# Tuning a helical minibinder against a YbaB/EbfC protein

The target was a YbaB/EbfC DNA-binding family protein from *Tsukamurella*, though the sequence used may be only one domain of it.

Target sequence: MDTTPQFWSDAAHAEKTSEQAHEVRERLARVSGTGTAARGDVRVTVGMGGRLTGVVIAGRAMEYSGEALSAEIMTAASLAEKAAAREVHSIATEFYPGLDFWDQYTGEAER

The binder began as a 65-residue miniprotein with two helices.

Starting design: SESEEDVEEFRRYAVRMMRKMIRKAEERAESASPEEAEEILEDVEKPLVAFSKFALKILRIFRNN

Structure prediction before any mutation:
């Protein structure tokens, strides 16, 4: 029993796999993406799923009409979503090497 | 409840990723010859399958392994 490297290797592998799963869960739960628009006067933050978690509007941006400001917020939110997705992709490739779907997501326009 | 929120958040991310991948392929196919369009649509299968396998692994982690 105590002379089988297989036993210790299996136990160490199982513990590492459980620690990896816990780390992945915590890392993904903390993903936050930030985007800006209106020359930096509008900032939006979102979570991994795109849930809005913050909006900051500088006083200068209050000169915008409501319609224009709304458009800038949507632009910042889109950029925030892309940033959050990039962070998830980074986490995914760290724990699952060889997984690469980023080019399929971003499209050529974001080069 | 917190675990349920994590699952829902990831699910929204996963759906958005797959929709974007398919939409990108459709846009490229619309501007291509019929033969090229078929290749473009066929070529998206591998990354979609790979992403789906990843998504299922993460969902299992969030739910309870």
């Amino acid at each position: 029993m105590d002379t089988t490297p297989q036993f210790w290797s299996d136990a160490a592998h199982a513990e590492k796999t459980s620690e990896q799963a816990h780390e992945v869960r915590e890392r993904l739960a903390r993903v936050s993406g930030t985007g800006t628009a209106a020359r930096g006067d509008v900032r939006v933050t979102v979570g991994m799923g795109g849930r809005l978690t913050g909006v900051v509007i500088a006083g200068r941006a209050m000169e915008y009409s409501g319609e224009a400001l709304s458009a800038e917020i949507m632009t910042a939110a889109s950029l925030a979503e892309k940033a959050a997705a990039r962070e998830v992709h980074s986490i995914a490739t760290e724990f699952y090497p060889g997984l690469d779907f980023w080019d399929q997501y971003t499209g050529e326009a974001e080069r | 409840s917190e675990s349920e929120e994590d699952v829902e958040e990831f699910r929204r991310y996963a759906v958005r990723m797959m929709r974007k991948m398919i939409r990108k392929a459709e846009e490229r196919a619309e501007s291509a010859s019929p033969e090229e369009a078929e290749e473009i649509l066929e070529d998206v299968e591998k990354p979609l399958v790979a992403f789906s396998k990843f998504a299922l692994k993460i969902l299992r982690i969030f739910r309870n392994n």

The target site combined a helical stretch bearing R25 and L28, a loop around M48 and G49, another helix carrying E81 and H89, and an aromatic patch including Y96, F101 and Y105. The binder's first helix lay along the loop and reached Y105, while its second ran from F101 toward R25.

All structures and binding outcomes here were computer predictions rather than measurements. Each round made substitutions in the working design, the best binder so far, and was judged against it.

## Round 1: V44→L/P47→D

With V44→L/P47→D, predicted binding stayed about level, and neither substitution was kept. Both sat in the second helix. L44 reached the target's Y105, while D47 exchanged proline's contact with Q104 for packing against F101 and Y105 and a hydrogen bond to the latter. Lost contacts elsewhere, including the binder's M17 and F51 against F101, may have offset these additions.

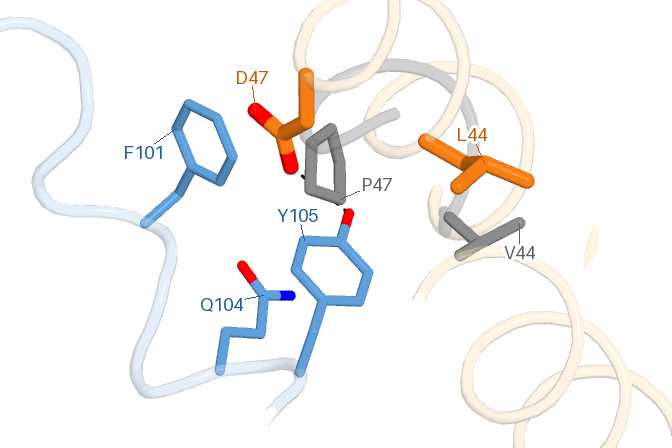
P47→D and V44→L near the target's F101, Q104 and Y105, with old side chains gray, new ones orange and target residues blue. Each close-up shows one of several predicted models, with close polar atoms joined by dashes; a bond that most other predictions lack is treated as absent in the text.

## Round 2: R16→S/K24→L/P47→N/F51→I

R16→S/K24→L/P47→N/F51→I came out far behind in the prediction, with no reliable binding pose. The binder's R16 had formed a salt bridge with the target's E81 and hydrogen bonds to the M48–G49 backbone, a span serine cannot match. K24, P47 and F51 had touched the target's G107, Q104 and F101, respectively. Losing the arginine was a plausible cause, though not an isolated one.

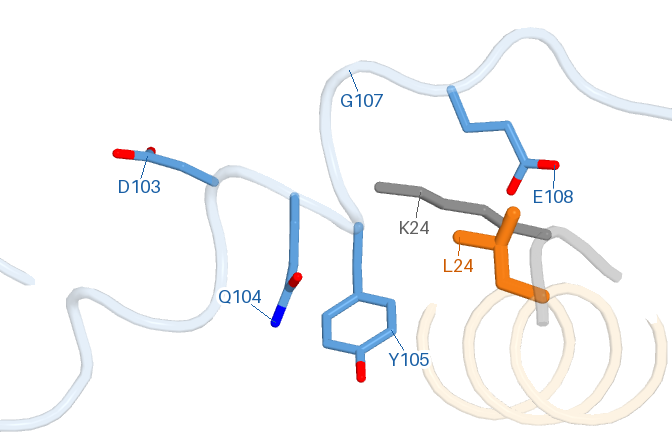
K24→L beside the target's Q104, Y105 and G107.

## Round 3: M17→Q/K20→L/K24→V/E30→A

M17→Q/K20→L/K24→V/E30→A made little difference to predicted binding and was set aside. Along the first helix, Q17 gave up methionine's packing on the target's F101 and Y105 and only grazed A85. L20 moved from the target's Y105 to A109, V24 moved from G107 to Y105, and position 30 stayed out of contact. The exchanges apparently balanced.

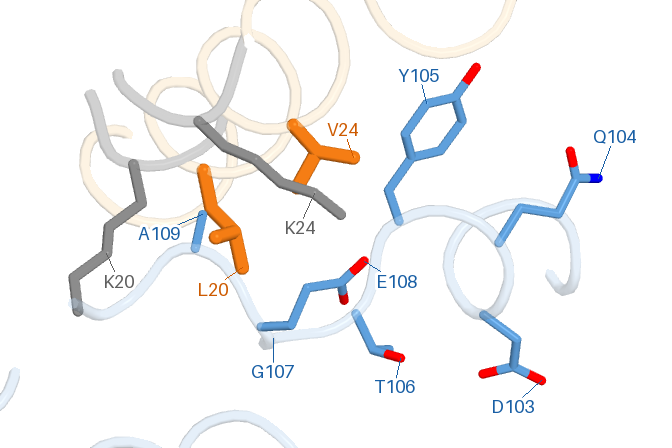
K24→V and K20→L along the target's D103–A109 stretch.

## Round 4: K20→E/K57→I

K20→E/K57→I was predicted to strengthen binding and became the working design. In the first helix, E20 only brushed the target's Y105, where lysine had packed. In the second, I57 kept lysine's contact with the target's Y96. A nonpolar side chain may suit that ring better, but the contacts alone did not explain the gain.

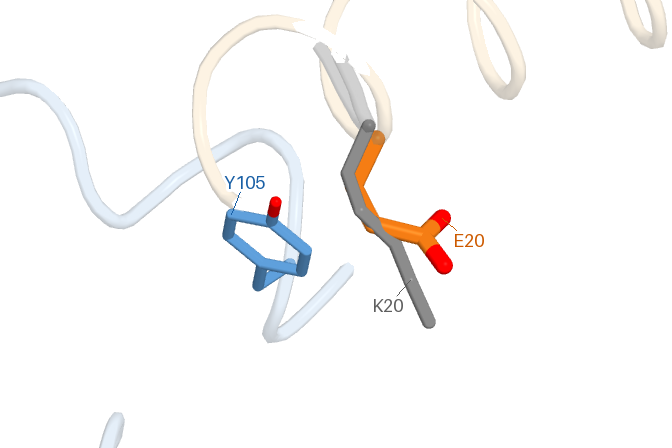
K20→E next to the target's Y105.

## Round 5: M17→Q/V44→L/P47→D/A50→K

M17→Q/V44→L/P47→D/A50→K came out ahead in the prediction, and all four were carried forward. Q17 left the target's W102 and Y105 to hydrogen-bond with H89, as the binder's Y13 now did too. L44 and D47 repeated their round 1 contacts, and the longer K50 kept alanine's contact with the target's F101 while reaching its F7.

Three of these substitutions had already appeared in rounds with no net effect. The benefit may therefore have depended on K50, the combination or the updated background.

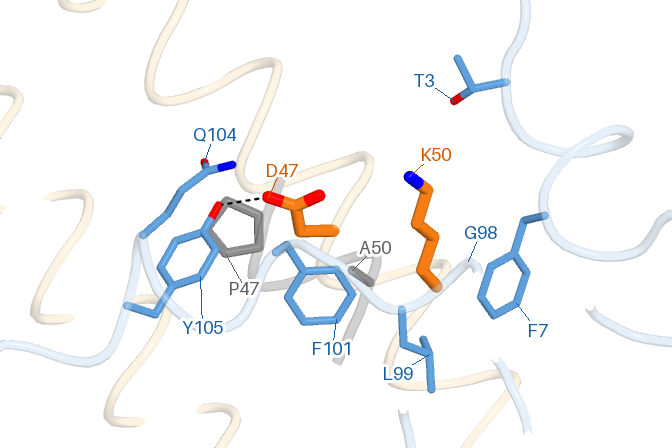
P47→D and A50→K near the target's F7, F101, Q104 and Y105.

## Round 6: E9→D/M21→Y

Predicted binding was weaker with E9→D/M21→Y, so the pair was dropped. The shorter D9 formed a salt bridge with the target's R51 but lost glutamate's hydrogen bonds to the loop backbone. Y21 added the target's W102 to methionine's contacts with F101 and Y105. The binder's Y13 and Q17 both lost their bonds to H89, suggesting that the first helix sat less well.

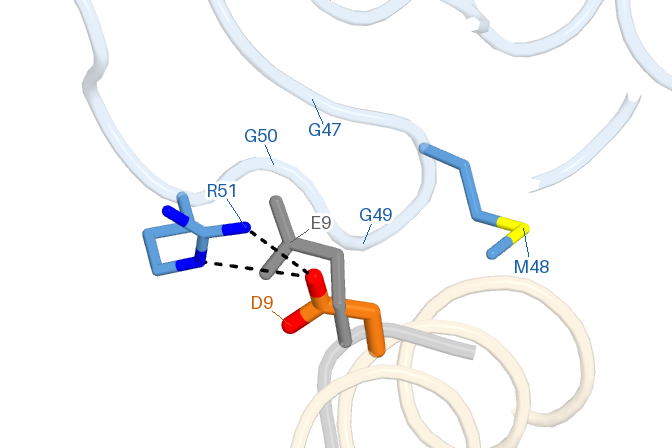
E9→D against the target's G47–R51 loop.

## Round 7: D6→L/L56→E

D6→L/L56→E brought a predicted gain, and the pair joined the working design. Early in the first helix, D6 had formed a salt bridge with the target's R25; leucine instead packed against R25 and A29. Arginine's long carbon chain offers a nonpolar surface, which may explain the fit. Position 56 made no lasting target contact either way, although glutamate could have helped indirectly.

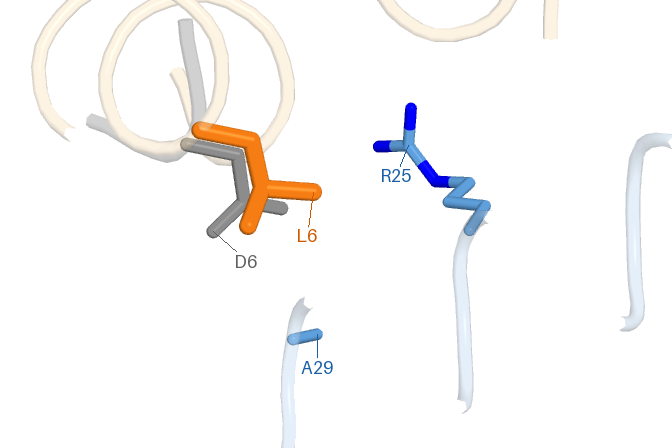
D6→L beside the target's R25 and A29.

## Round 8: L6→A/Y13→R/Q17→M/D47→T

L6→A/Y13→R/Q17→M/D47→T was predicted to destabilize the complex severely, leaving no trustworthy pose. The binder's Y13 had nestled among the target's M48, A85, V88 and H89, a largely nonpolar setting probably ill-suited to arginine. The side chains that had bonded to the target's H89 and Y105 and packed on A29 were all replaced, so no single cause stood out.

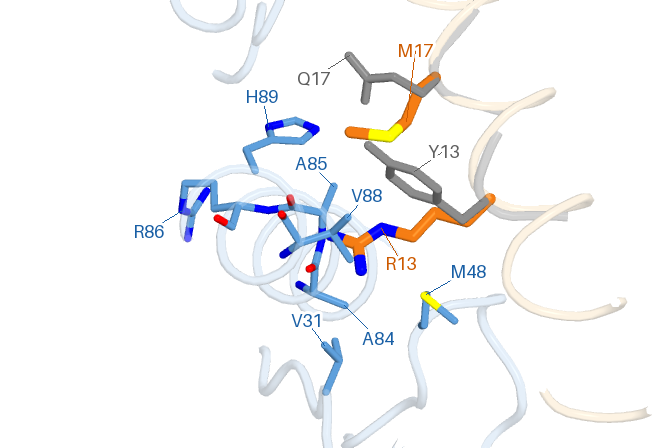
Y13→R and Q17→M, overlaid on the earlier design's pose, near the target's M48, A85, V88 and H89.

## Round 9: S3→Y/E9→Q/M21→H/F62→L

A large predicted loss followed S3→Y/E9→Q/M21→H/F62→L. Y3 lost serine's hydrogen bond to the target's R25, and neutral Q9 lost the R51 salt bridge and G49 backbone bond present in the working design. H21 moved from the target's F101 and Y105 to W102, while L62 lost L28 and its backbone bond to R25. With the H89 bonds gone too, the damage seemed widespread.

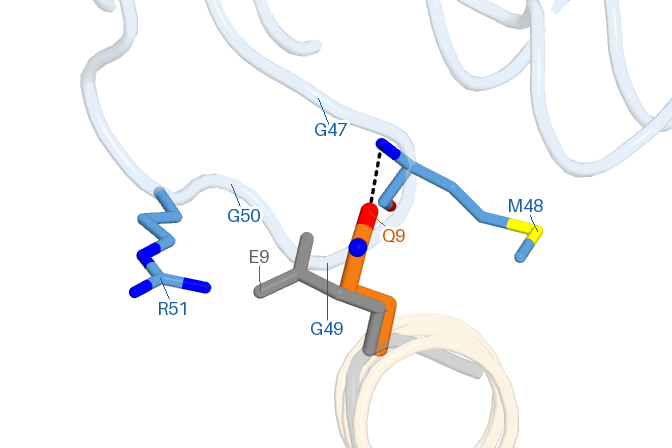
E9→Q at the target's loop, including G49 and R51.

## Round 10: S31→E/S33→G

S31→E/S33→G left predicted binding essentially unchanged and was not adopted. These positions, at the end of the first helix and in the following loop, had no persistent target contact before or after, which probably explained the indifference.

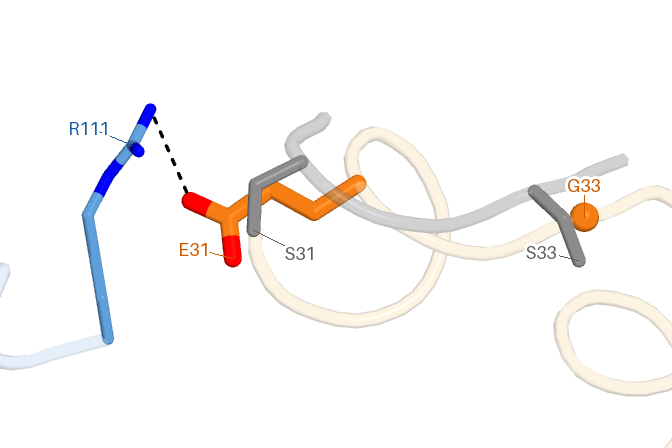
S31→E and S33→G with the target's R111.

## Round 11: M21→I/F54→S

M21→I/F54→S was predicted to weaken binding sharply. The binder's F54 had rested against the target's A92, Y96 and L99; serine touched L99 and F101 instead. I21 kept the target's Y105 but lost F101. The pose shifted and the H89 bonds disappeared, plausibly because a small polar residue could not fill the space left by phenylalanine.

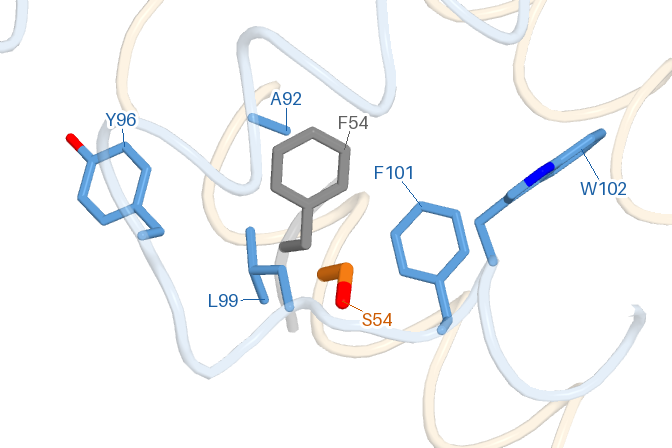
F54→S among the target's A92, Y96, L99 and F101.

## Round 12: E5→R/N65→P

The prediction hardly moved for E5→R/N65→P, so the working design stood. Position 5 stayed clear of the target despite the charge reversal. At the binder's tail, proline touched the target's R25 as asparagine had, suggesting a tolerant contact.

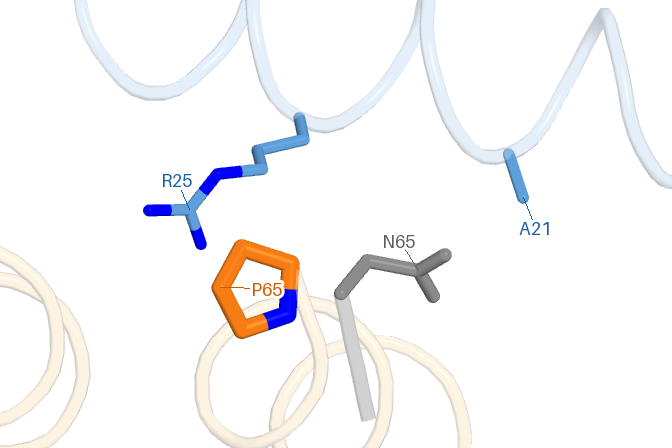
N65→P near the target's A21 and R25.

## Round 13: R16→V/F62→M

R16→V/F62→M came out behind in the prediction. Short, nonpolar V16 lost arginine's bonds to the target's E81 and loop backbone. M62 kept the target's L28 but let go of R25. New contacts from the second helix to the target's W8, A11 and E15 apparently did not compensate.

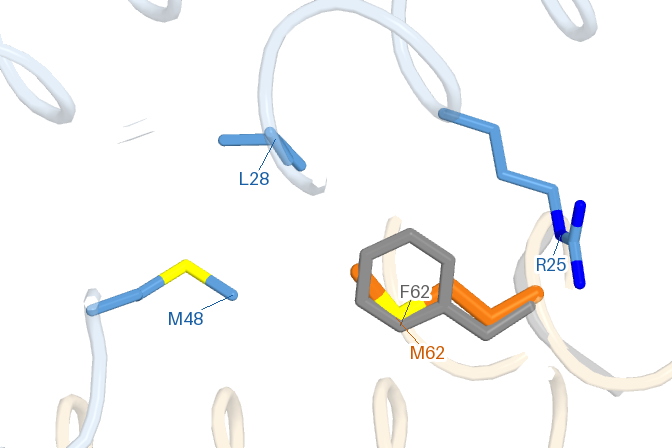
F62→M near the target's R25, L28 and M48.

## Round 14: F10→T/I58→F

Predicted binding was much weaker with F10→T/I58→F. T10 scarcely reached the target's M48, on which phenylalanine had packed, and the binder's E9 lost its salt bridge to R51. F58 added the target's V24 and Y96 to isoleucine's L28 contact. Either the thinner packing at M48 or crowding by the new ring could have been responsible.

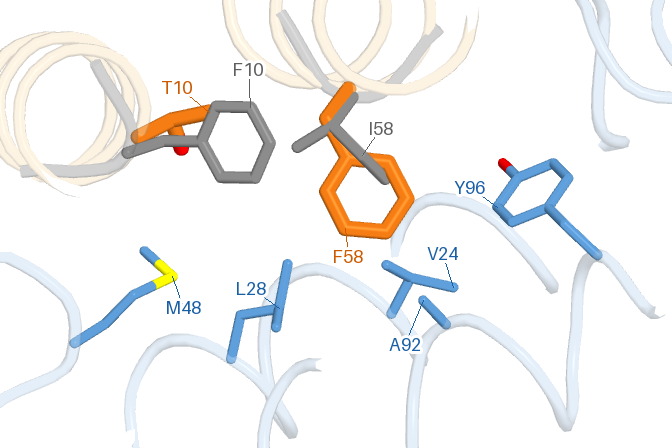
I58→F and F10→T with the target's V24, L28, M48 and Y96.

## Round 15: F10→Y/Y13→V

F10→Y/Y13→V produced a steep predicted loss and no dependable pose. Both original rings had packed on the target's M48. Y10 brought a hydroxyl toward that nonpolar side chain, while V13 could neither match tyrosine's reach nor hydrogen-bond to H89. Either might have mattered.

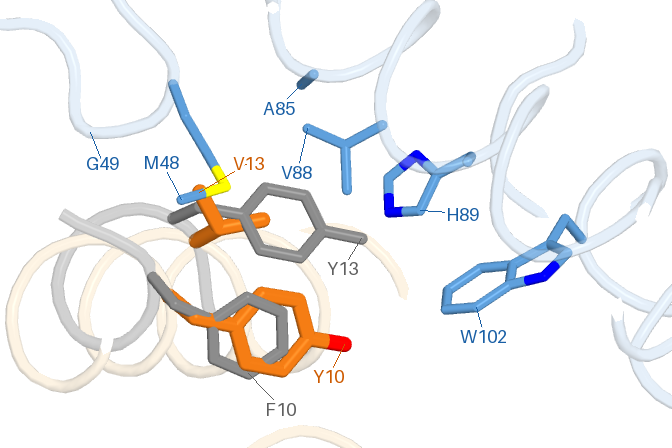
Y13→V and F10→Y around the target's M48, V88 and H89.

## Round 16: R12→K/K24→E/I61→Y/F62→L

R12→K/K24→E/I61→Y/F62→L fell far behind in the prediction. Yet K12 still touched the target's G49, E24 still touched Y105, and L62 retained phenylalanine's contacts with R25 and L28. Y61 added the target's V24 to A21, while the binder's I58 lost L28. These modest changes did not explain so large a drop.

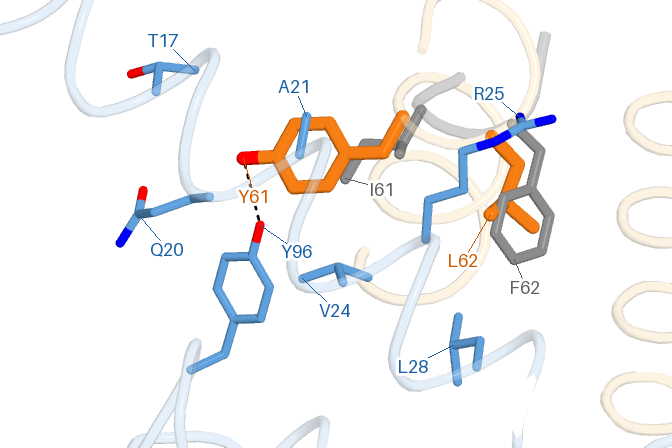
I61→Y and F62→L along the target's A21, V24, R25 and L28.

## Round 17: F10→E/Y13→H

F10→E/Y13→H was predicted to destabilize the complex greatly, and no credible pose emerged. Glutamate put a charge where phenylalanine had covered the target's M48, and histidine offered a smaller, more polar ring than tyrosine. Both probably suited this nonpolar surface poorly.

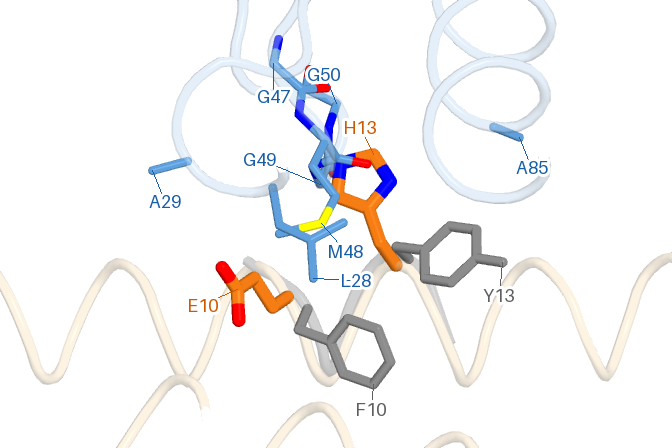
Y13→H and F10→E, superimposed on the earlier design's pose, near the target's M48, G49 and A85.

## Round 18: L6→W/Y13→H

L6→W/Y13→H also gave a large predicted loss without a reliable pose. Tryptophan may have been too bulky for leucine's place against the target's R25 and A29. The binder's F10 was intact this time, which pointed toward Y13 as a shared factor in the lost poses here and in rounds 8, 15 and 17, although it was never changed alone.

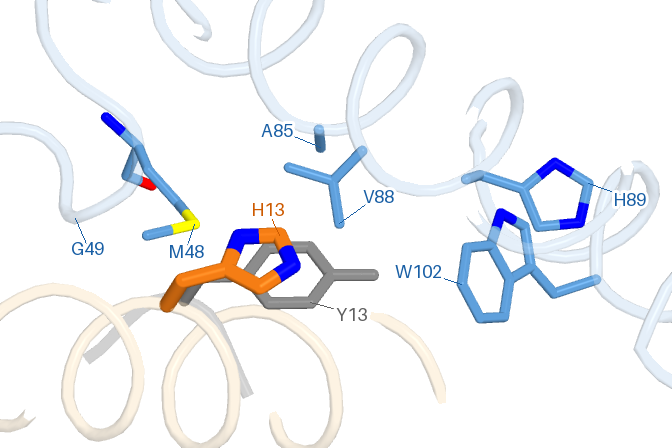
Y13→H near the target's M48, A85, V88 and H89.

## The final design

The best design was the one from round 7, carrying D6→L/M17→Q/K20→E/V44→L/P47→D/A50→K/L56→E/K57→I. Its predicted binding was far stronger than the starting design's, and its interface was modelled with confidence.

Final sequence: SESEELVEEFRRYAVRQMREMIRKAEERAESASPEEAEEILEDLEKDLVKFSKFAEIILRIFRNN

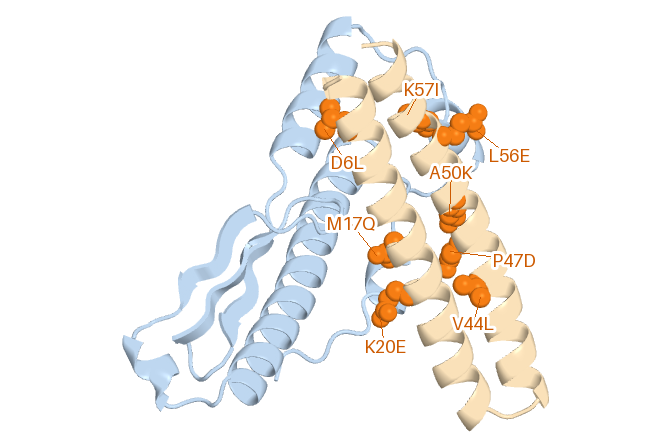
The final complex, with the target pale blue, the binder pale orange and side chains that differ from the start as orange spheres.

## What this target wants

Since substitutions always came in groups, individual preferences remained inferences. On the binder's first helix, the predictions favored aromatic F10 and Y13 against the target's M48, with Y13 and Q17 hydrogen-bonding to H89. They favored long, charged E9 and R16 for reaching the target's loop backbone, R51 and E81. Medium-sized nonpolar side chains fitted at L6, against the target's R25 and A29, and at M21, against F101 and Y105.

On the second helix, the favored design covered the target's aromatic patch with L44, F51, F54, I57 and the long K50, while D47 hydrogen-bonded to Y105. The binder's I58, I61 and F62 supplied nonpolar packing along the target's A21–L28 stretch.

The predictions argued against replacing the binder's rings at 10, 13, 54 and 62, shortening E9 or R16, swapping M21, or putting bulky aromatics at 6, 58 and 61. Binder positions 5, 31, 33 and 65 appeared tolerant. Overall, the predictions favored snug nonpolar packing with the surrounding hydrogen bonds and salt bridges left in place.